The target is a bacterial response regulator receiver protein related to CheY.

Target sequence: MAKILLIDDSWLTRRGLSGMISSSGHEIVEAENGMDGIKKIQDECPDCIFLDLLMPEMDGYEVLEILKEKNIKIPVIVCSADIQNTAKSKCLKLGAFDFLNKPPMVEEVLQVLEKALQI

Starting antibody Fv, with the heavy (H:) and light (L:) chains each numbered sequentially: VH: EVQLVESGGGLVQPGGSLRLSCVASGFTFSSYEMNWVRQAPGKGLEWLSYISKNGSDTYYADSVKGRFTISRDNAKNSMYLQMNSLRAEDTAVYYCVREGSGFIGNVYYAYFDSWGQGTLVTVSS VL: DIVMTQSPLSLPVTPGEPASISCRSSQSLLFDGLNYLDWYLQKPGQSPQLLIYLASKRFSGVPDRFSGSGSGTDFTLKISRVEAEDVGVYYCMQSYNGATFGQGTRLEIK

In silico complex, binder last:
Amino acid sequence: MAKILLIDDSWLTRRGLSGMISSSGHEIVEAENGMDGIKKIQDECPDCIFLDLLMPEMDGYEVLEILKEKNIKIPVIVCSADIQNTAKSKCLKLGAFDFLNKPPMVEEVLQVLEKALQI
Amino acid sequence: EVQLVESGGGLVQPGGSLRLSCVASGFTFSSYEMNWVRQAPGKGLEWLSYISKNGSDTYYADSVKGRFTISRDNAKNSMYLQMNSLRAEDTAVYYCVREGSGFIGNVYYAYFDSWGQGTLVTVSS
Amino acid sequence: DIVMTQSPLSLPVTPGEPASISCRSSQSLLFDGLNYLDWYLQKPGQSPQLLIYLASKRFSGVPDRFSGSGSGTDFTLKISRVEAEDVGVYYCMQSYNGATFGQGTRLEIK
């Protein structure tokens, strides 16, 4: 039983990911933007983060940079509509644990989450 | 049979407080997101608030944010709406609403598939 | 905020005739190939009930004389042949970001 933070500005994306993950019994916490996400990492101490790249004001790359700068070791799974290989490479270089294309298959989400939680 | 029964409505003065309850039966309450929707007399529907299955995430319409608090107790199959700083415009029938959901492929959707009978809140001096 | 606008606001109909209700959203409700627009009916003295979800899908138990169509910002609910039991107020609702209802369309038998 882990606490999973979803950082995405899309109401529908958060509901979808929550639906996929909650069937495994994990607790879900949500953030609507990058700033709210950073605050909730501090306040909620999640075990894993799902992170959108394409967000207004503070995008997912900036969130990854901040986490790296703050030496935060929580595994981050990027979930993005950007299908370009350069997006994946950039996220991995910034310290992301893995990268999923939107909309992800439920099996993909659960498999990468299991690996990120080392279970 | 799915049943949602609201209670706690009544007459209250402006600036007062009231706590609404919704008791659920006929389904696994903890498996569903829940909502509050209200309808002023002779007027349309207004969504007010959402609560996630385990209660960890809540959202509010701007009209009630900061004054109303949604909560749930899954052990009691119950949802609540704490209403503070009540105003005349809060006069309405308040509905407890269950959110059904699913996927088409990998794409999530949800809708309001069960509604209670409502409880009337009247804010008047 | 997403604004939902219905027309007409009042719709008198002769029994057996078709009816059509329009709903317009201030922004597109299309997300990943689905349109997040639902239709509800509130019969006199009753709570609302779901008719149509995702613009065109009938909820369980809803008669096939009800159909929904549209995409993006413009949506329509049609009743192929109005029956006396169809009297009530029809609401569209966006489920794209939270929830917002239209003003309602009162369907009456004339």

All structures and binding effects described here are computed predictions, not measurements.

The L:S95->L mutant shows much poorer predicted binding than the starting design. L:S95, in CDR-L3, only grazes W11 and L12 on a target helix, and with leucine there the complex can no longer be modelled reliably. That leaves no new contacts to inspect, but the larger, branched side chain may crowd the interface or disturb its own loop. The starting sequence remains the working design.

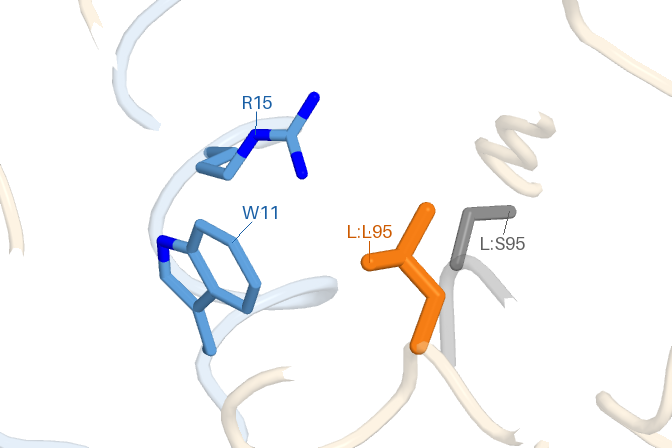
L:S95->L is shown near target W11 and R15, with the old side chain in gray, the new one in orange and target residues in blue. Dashes in these pictures mark polar contacts in a single prediction; only those that persist from model to model count as bonds in the text.

Checked in silico, H:N106->Y looks like a downgrade. The asparagine, in CDR-H3, lies against the target loop formed by P103, P104 and M105. Tyrosine keeps P103 and M105 but loses P104. Elsewhere, H:S56 gains a contact with target E27 and H:D57 loses one with target V29, suggesting that the antibody shifts to accommodate the ring. The replacement is dropped.

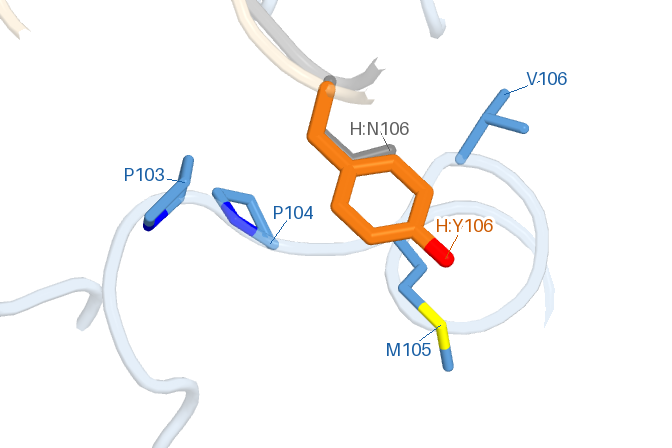
H:N106->Y is shown with target P103, P104, M105 and V106.

Under H:N106->W, the interface is expected to become far weaker. Where asparagine rests on the target's two prolines and M105, tryptophan yields no dependable placement of the antibody at all. Together with the tyrosine result, this suggests that there is little room beside the loop, which its prolines probably make too stiff to give way. H:N106 stays.

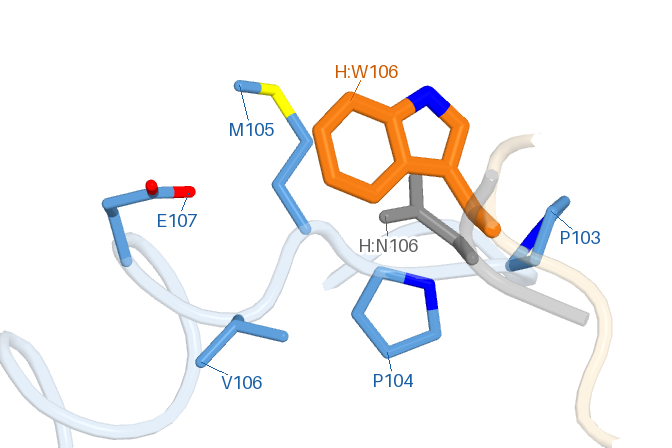
H:N106->W is shown beside the target stretch from P103 to E107.

The predicted consequence of L:Y36->F for complex formation is a loss. This CDR-L1 residue packs against target L12 with or without its hydroxyl, so its own contacts do not explain the result. The differences appear in the heavy chain: H:Y50 loses its hydrogen bond to target R15, H:E33 forms a salt bridge with that arginine, and H:Y108 picks up target G19. The hydroxyl may help maintain the original arrangement around R15, and the working design keeps it.

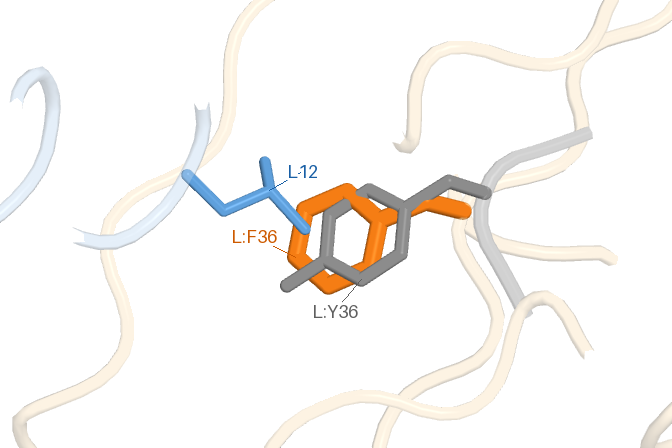
L:Y36->F is shown with target L12.

With H:N106->A in place, predicted binding is about the same as for the working design. Alanine still touches target P103 and M105 and, like tyrosine, gives up P104. The P104 contact and the asparagine's amide therefore both seem dispensable, which points to bulk as the trouble with the aromatic replacements. With nothing gained, alanine is not adopted.

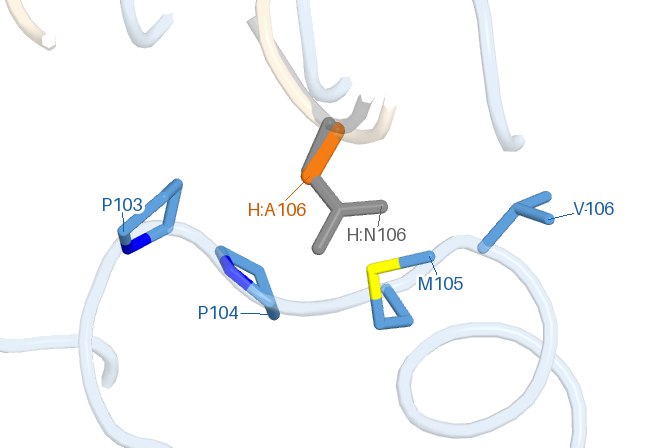
H:N106->A is shown next to target residues P103 to V106.

Following H:N106->L, modelled binding is reduced. Leucine touches target P103 and M105 and misses P104, just as alanine does, so the contacts alone cannot account for the difference. A hydrophobic side chain might seem a natural partner for proline and methionine, but leucine is somewhat bulkier than asparagine and lacks its flat, polar end. All four replacements fit a site with limited space, and the asparagine is retained.

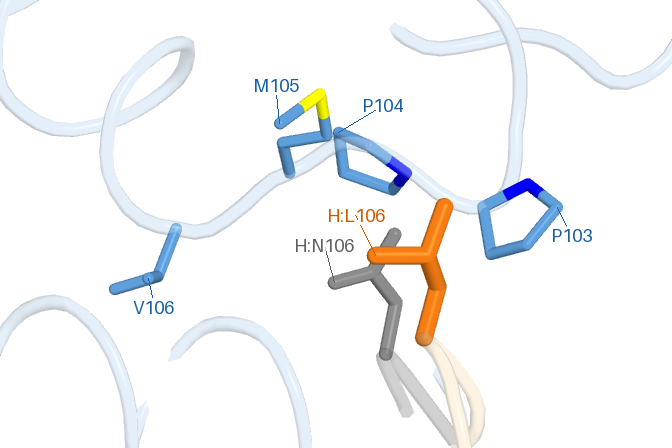
H:N106->L is shown alongside target P103, P104, M105 and V106.

The L:Y96->F mutant shows unchanged predicted binding. Both rings make only glancing contact with target W11 and L12 from CDR-L3. The hydroxyl appears to contribute little here, unlike that of L:Y36, so the same chemical change can fare differently at two positions near the same target residue. The working design keeps its tyrosine.

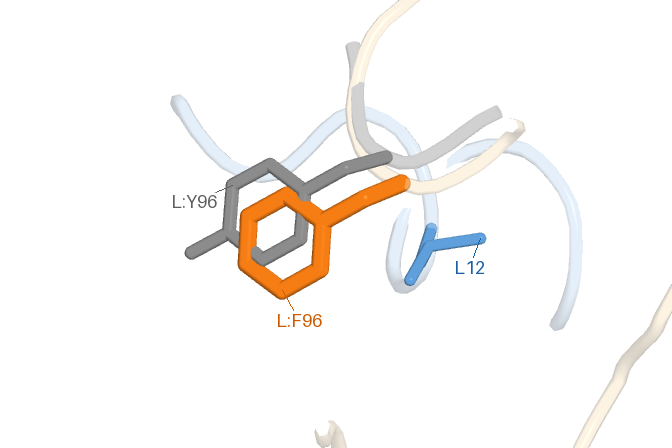
L:Y96->F is shown with target L12.

In silico, H:D57->N looks like an upgrade. The aspartate, in CDR-H2, packs against V29 and E30 on a target strand and hydrogen bonds to the E30 backbone, but it also holds a negative charge close to that glutamate. Asparagine has nearly the same shape and no charge. It preserves those contacts and, since its amide can donate as well as accept, adds a hydrogen bond to the backbone of target I28. Relief of the repulsion is a likely source of the gain, perhaps helped by the extra bond. This mutant becomes the working design.

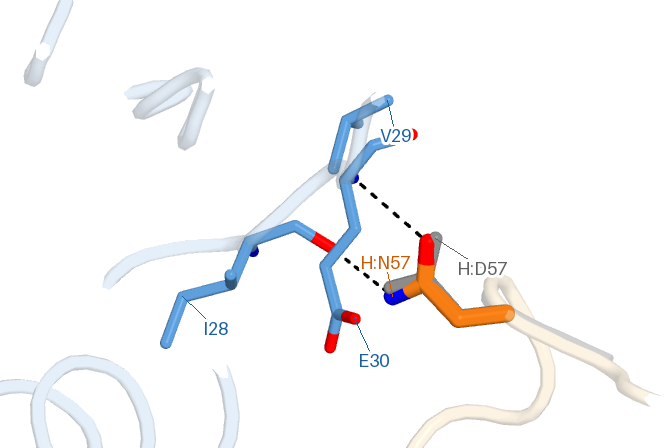
H:D57->N is shown against target I28, V29 and E30.

Under L:F31->H, the interface is predicted to become much weaker. The CDR-L1 phenylalanine packs against target L12, whereas histidine makes no consistent contact with the target. A hydrogen bond from H:K53 to target S22 also disappears. The smaller, more polar ring is probably a poor cover for the leucine's hydrocarbon side chain, and L:F31 is kept.

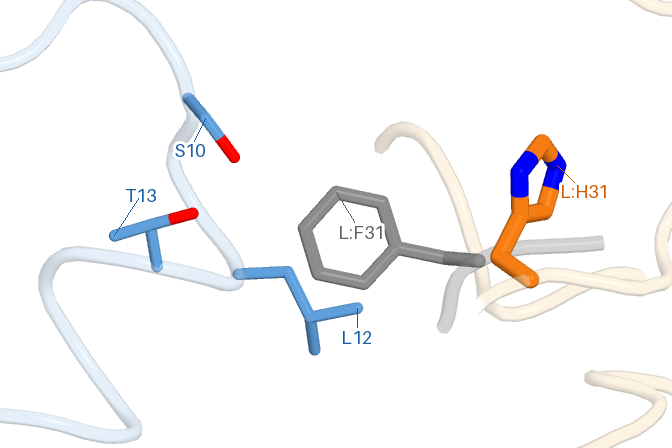
L:F31->H is shown near target S10, L12 and T13.

For H:F103->E, the computed effect on complex formation is a large loss. The CDR-H3 phenylalanine lies over G16, G19 and M20 of the target helix, where the glycines leave a shallow surface well suited to a flat ring. Glutamate finds no lasting contact there, presumably because this nonpolar patch offers nothing to offset burying a charge. The neighboring H:N106 loses both its P104 contact and a hydrogen bond to the target P103 backbone, and the bond from H:K53 to target S22 is lost again. The replacement is discarded.

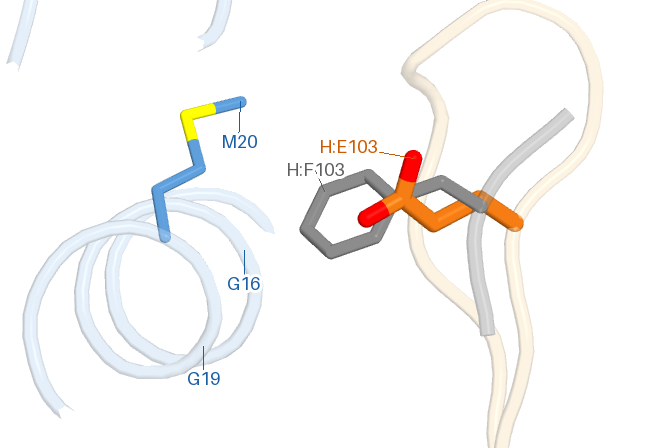
H:F103->E is shown with target G16, G19 and M20.

With H:N57->Q in place, predicted binding roughly matches that of the working design. The longer amide still packs against target E30 and bonds to its backbone, but gives up the I28 hydrogen bond and the V29 contact. H:K53 also lets go of target S22. Since these losses cost little, the earlier gain at this position may owe more to removing the charge than to the added bond. Asparagine stays.

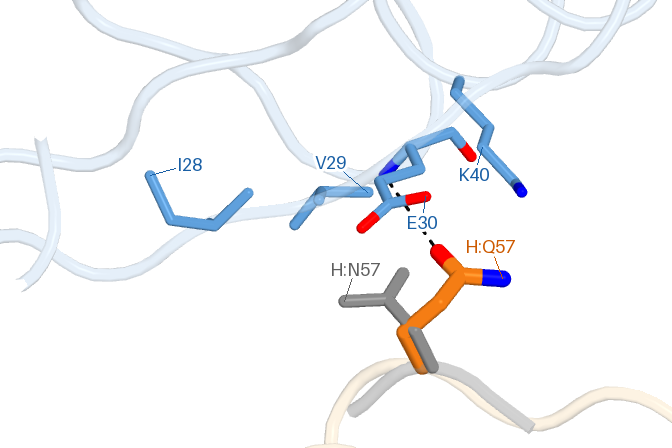
H:N57->Q is shown with target I28, V29, E30 and K40.

Following L:G98->K, computed binding is enhanced. Glycine at this CDR-L3 position hardly reaches target W11. Lysine packs against the tryptophan and forms a salt bridge with target E32. Both parts of the side chain seem well matched to the site, with a hydrocarbon stem for the aromatic ring and a positive tip for the acid. The lysine joins H:N57 in the working design.

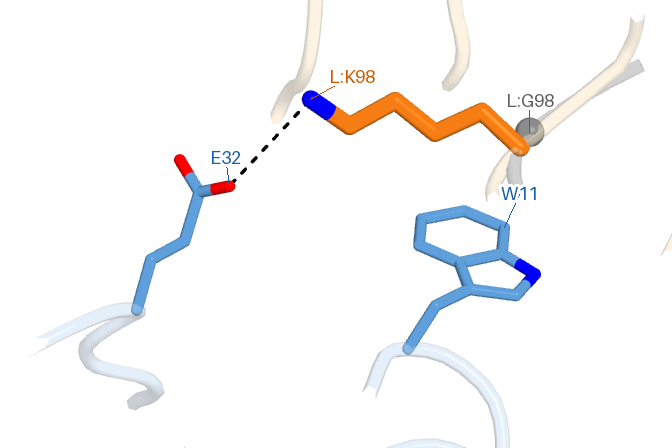
L:G98->K is shown with target W11 and E32.

The L:D32->Y mutant shows better predicted binding. The CDR-L1 aspartate touches only target P103, while tyrosine packs against both K102 and P103. Although an acid might look like the obvious choice near a lysine, the aspartate makes no salt bridge with it. A broad ring probably does more by covering the proline and the lysine's nonpolar stem. The tyrosine is carried forward.

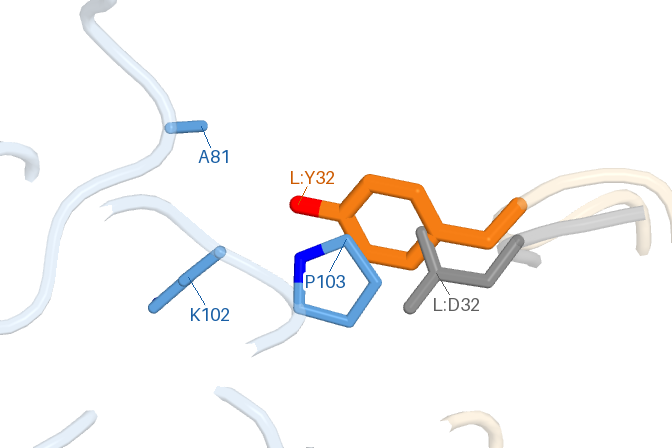
L:D32->Y is shown near target A81, K102 and P103.

Checked in silico, H:N57->S looks like a wash. Serine hydrogen bonds to target E30 but gives up the asparagine's packing on that residue and its bond to the I28 backbone. As with glutamine, a neutral polar side chain appears to be enough. The salt bridge between L:K98 and target E32 also disappears without an evident net penalty, so that bridge may not be the lysine's whole contribution. Asparagine is retained.

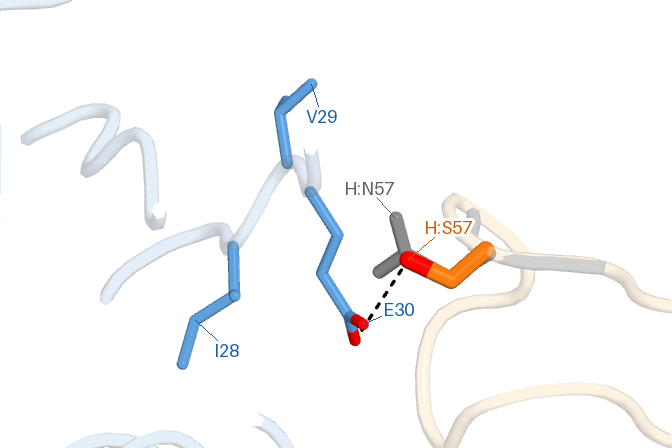
H:N57->S is shown beside target I28, V29 and E30.

The best design carries H:D57->N, L:G98->K and L:D32->Y. Its interface is modelled with confidence, and it is predicted to bind far better than the starting antibody.

Final sequence: VH: EVQLVESGGGLVQPGGSLRLSCVASGFTFSSYEMNWVRQAPGKGLEWLSYISKNGSNTYYADSVKGRFTISRDNAKNSMYLQMNSLRAEDTAVYYCVREGSGFIGNVYYAYFDSWGQGTLVTVSS VL: DIVMTQSPLSLPVTPGEPASISCRSSQSLLFYGLNYLDWYLQKPGQSPQLLIYLASKRFSGVPDRFSGSGSGTDFTLKISRVEAEDVGVYYCMQSYNKATFGQGTRLEIK

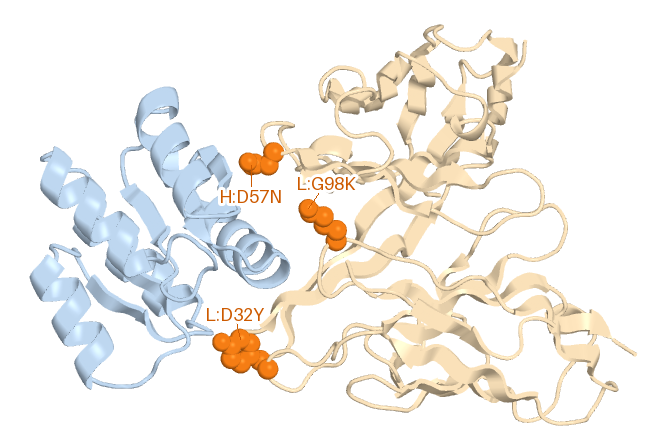
The whole final complex is shown with the target in pale blue, the antibody in pale orange and the side chains that differ from the start as orange spheres.

The predictions favor aromatic cover for the target helix running from W11 to M20. L:F31 on L12 and H:F103 on G16, G19 and M20 appear to carry much of the interface, and a more polar or charged replacement at these sites is very costly. L:Y36 does better with its hydroxyl, while L:Y96 can be either tyrosine or phenylalanine. H:Y50, H:Y59 and H:Y108 add packing around target W11, R15 and G16, and the first two hydrogen bond to R15 and R14 respectively, though none of the three is tested by replacement.

Near the target's acidic E30 and E32, the models prefer a neutral hydrogen-bonding residue at H:57 and a lysine at L:98 that can also lie against W11. The target loop from K102 to M105 welcomes a tyrosine at L:32 but only a compact residue, such as asparagine or alanine, at H:106. The predictions argue against a negative charge beside target E30, polar replacements for the two phenylalanines, and added bulk at H:106 or L:95.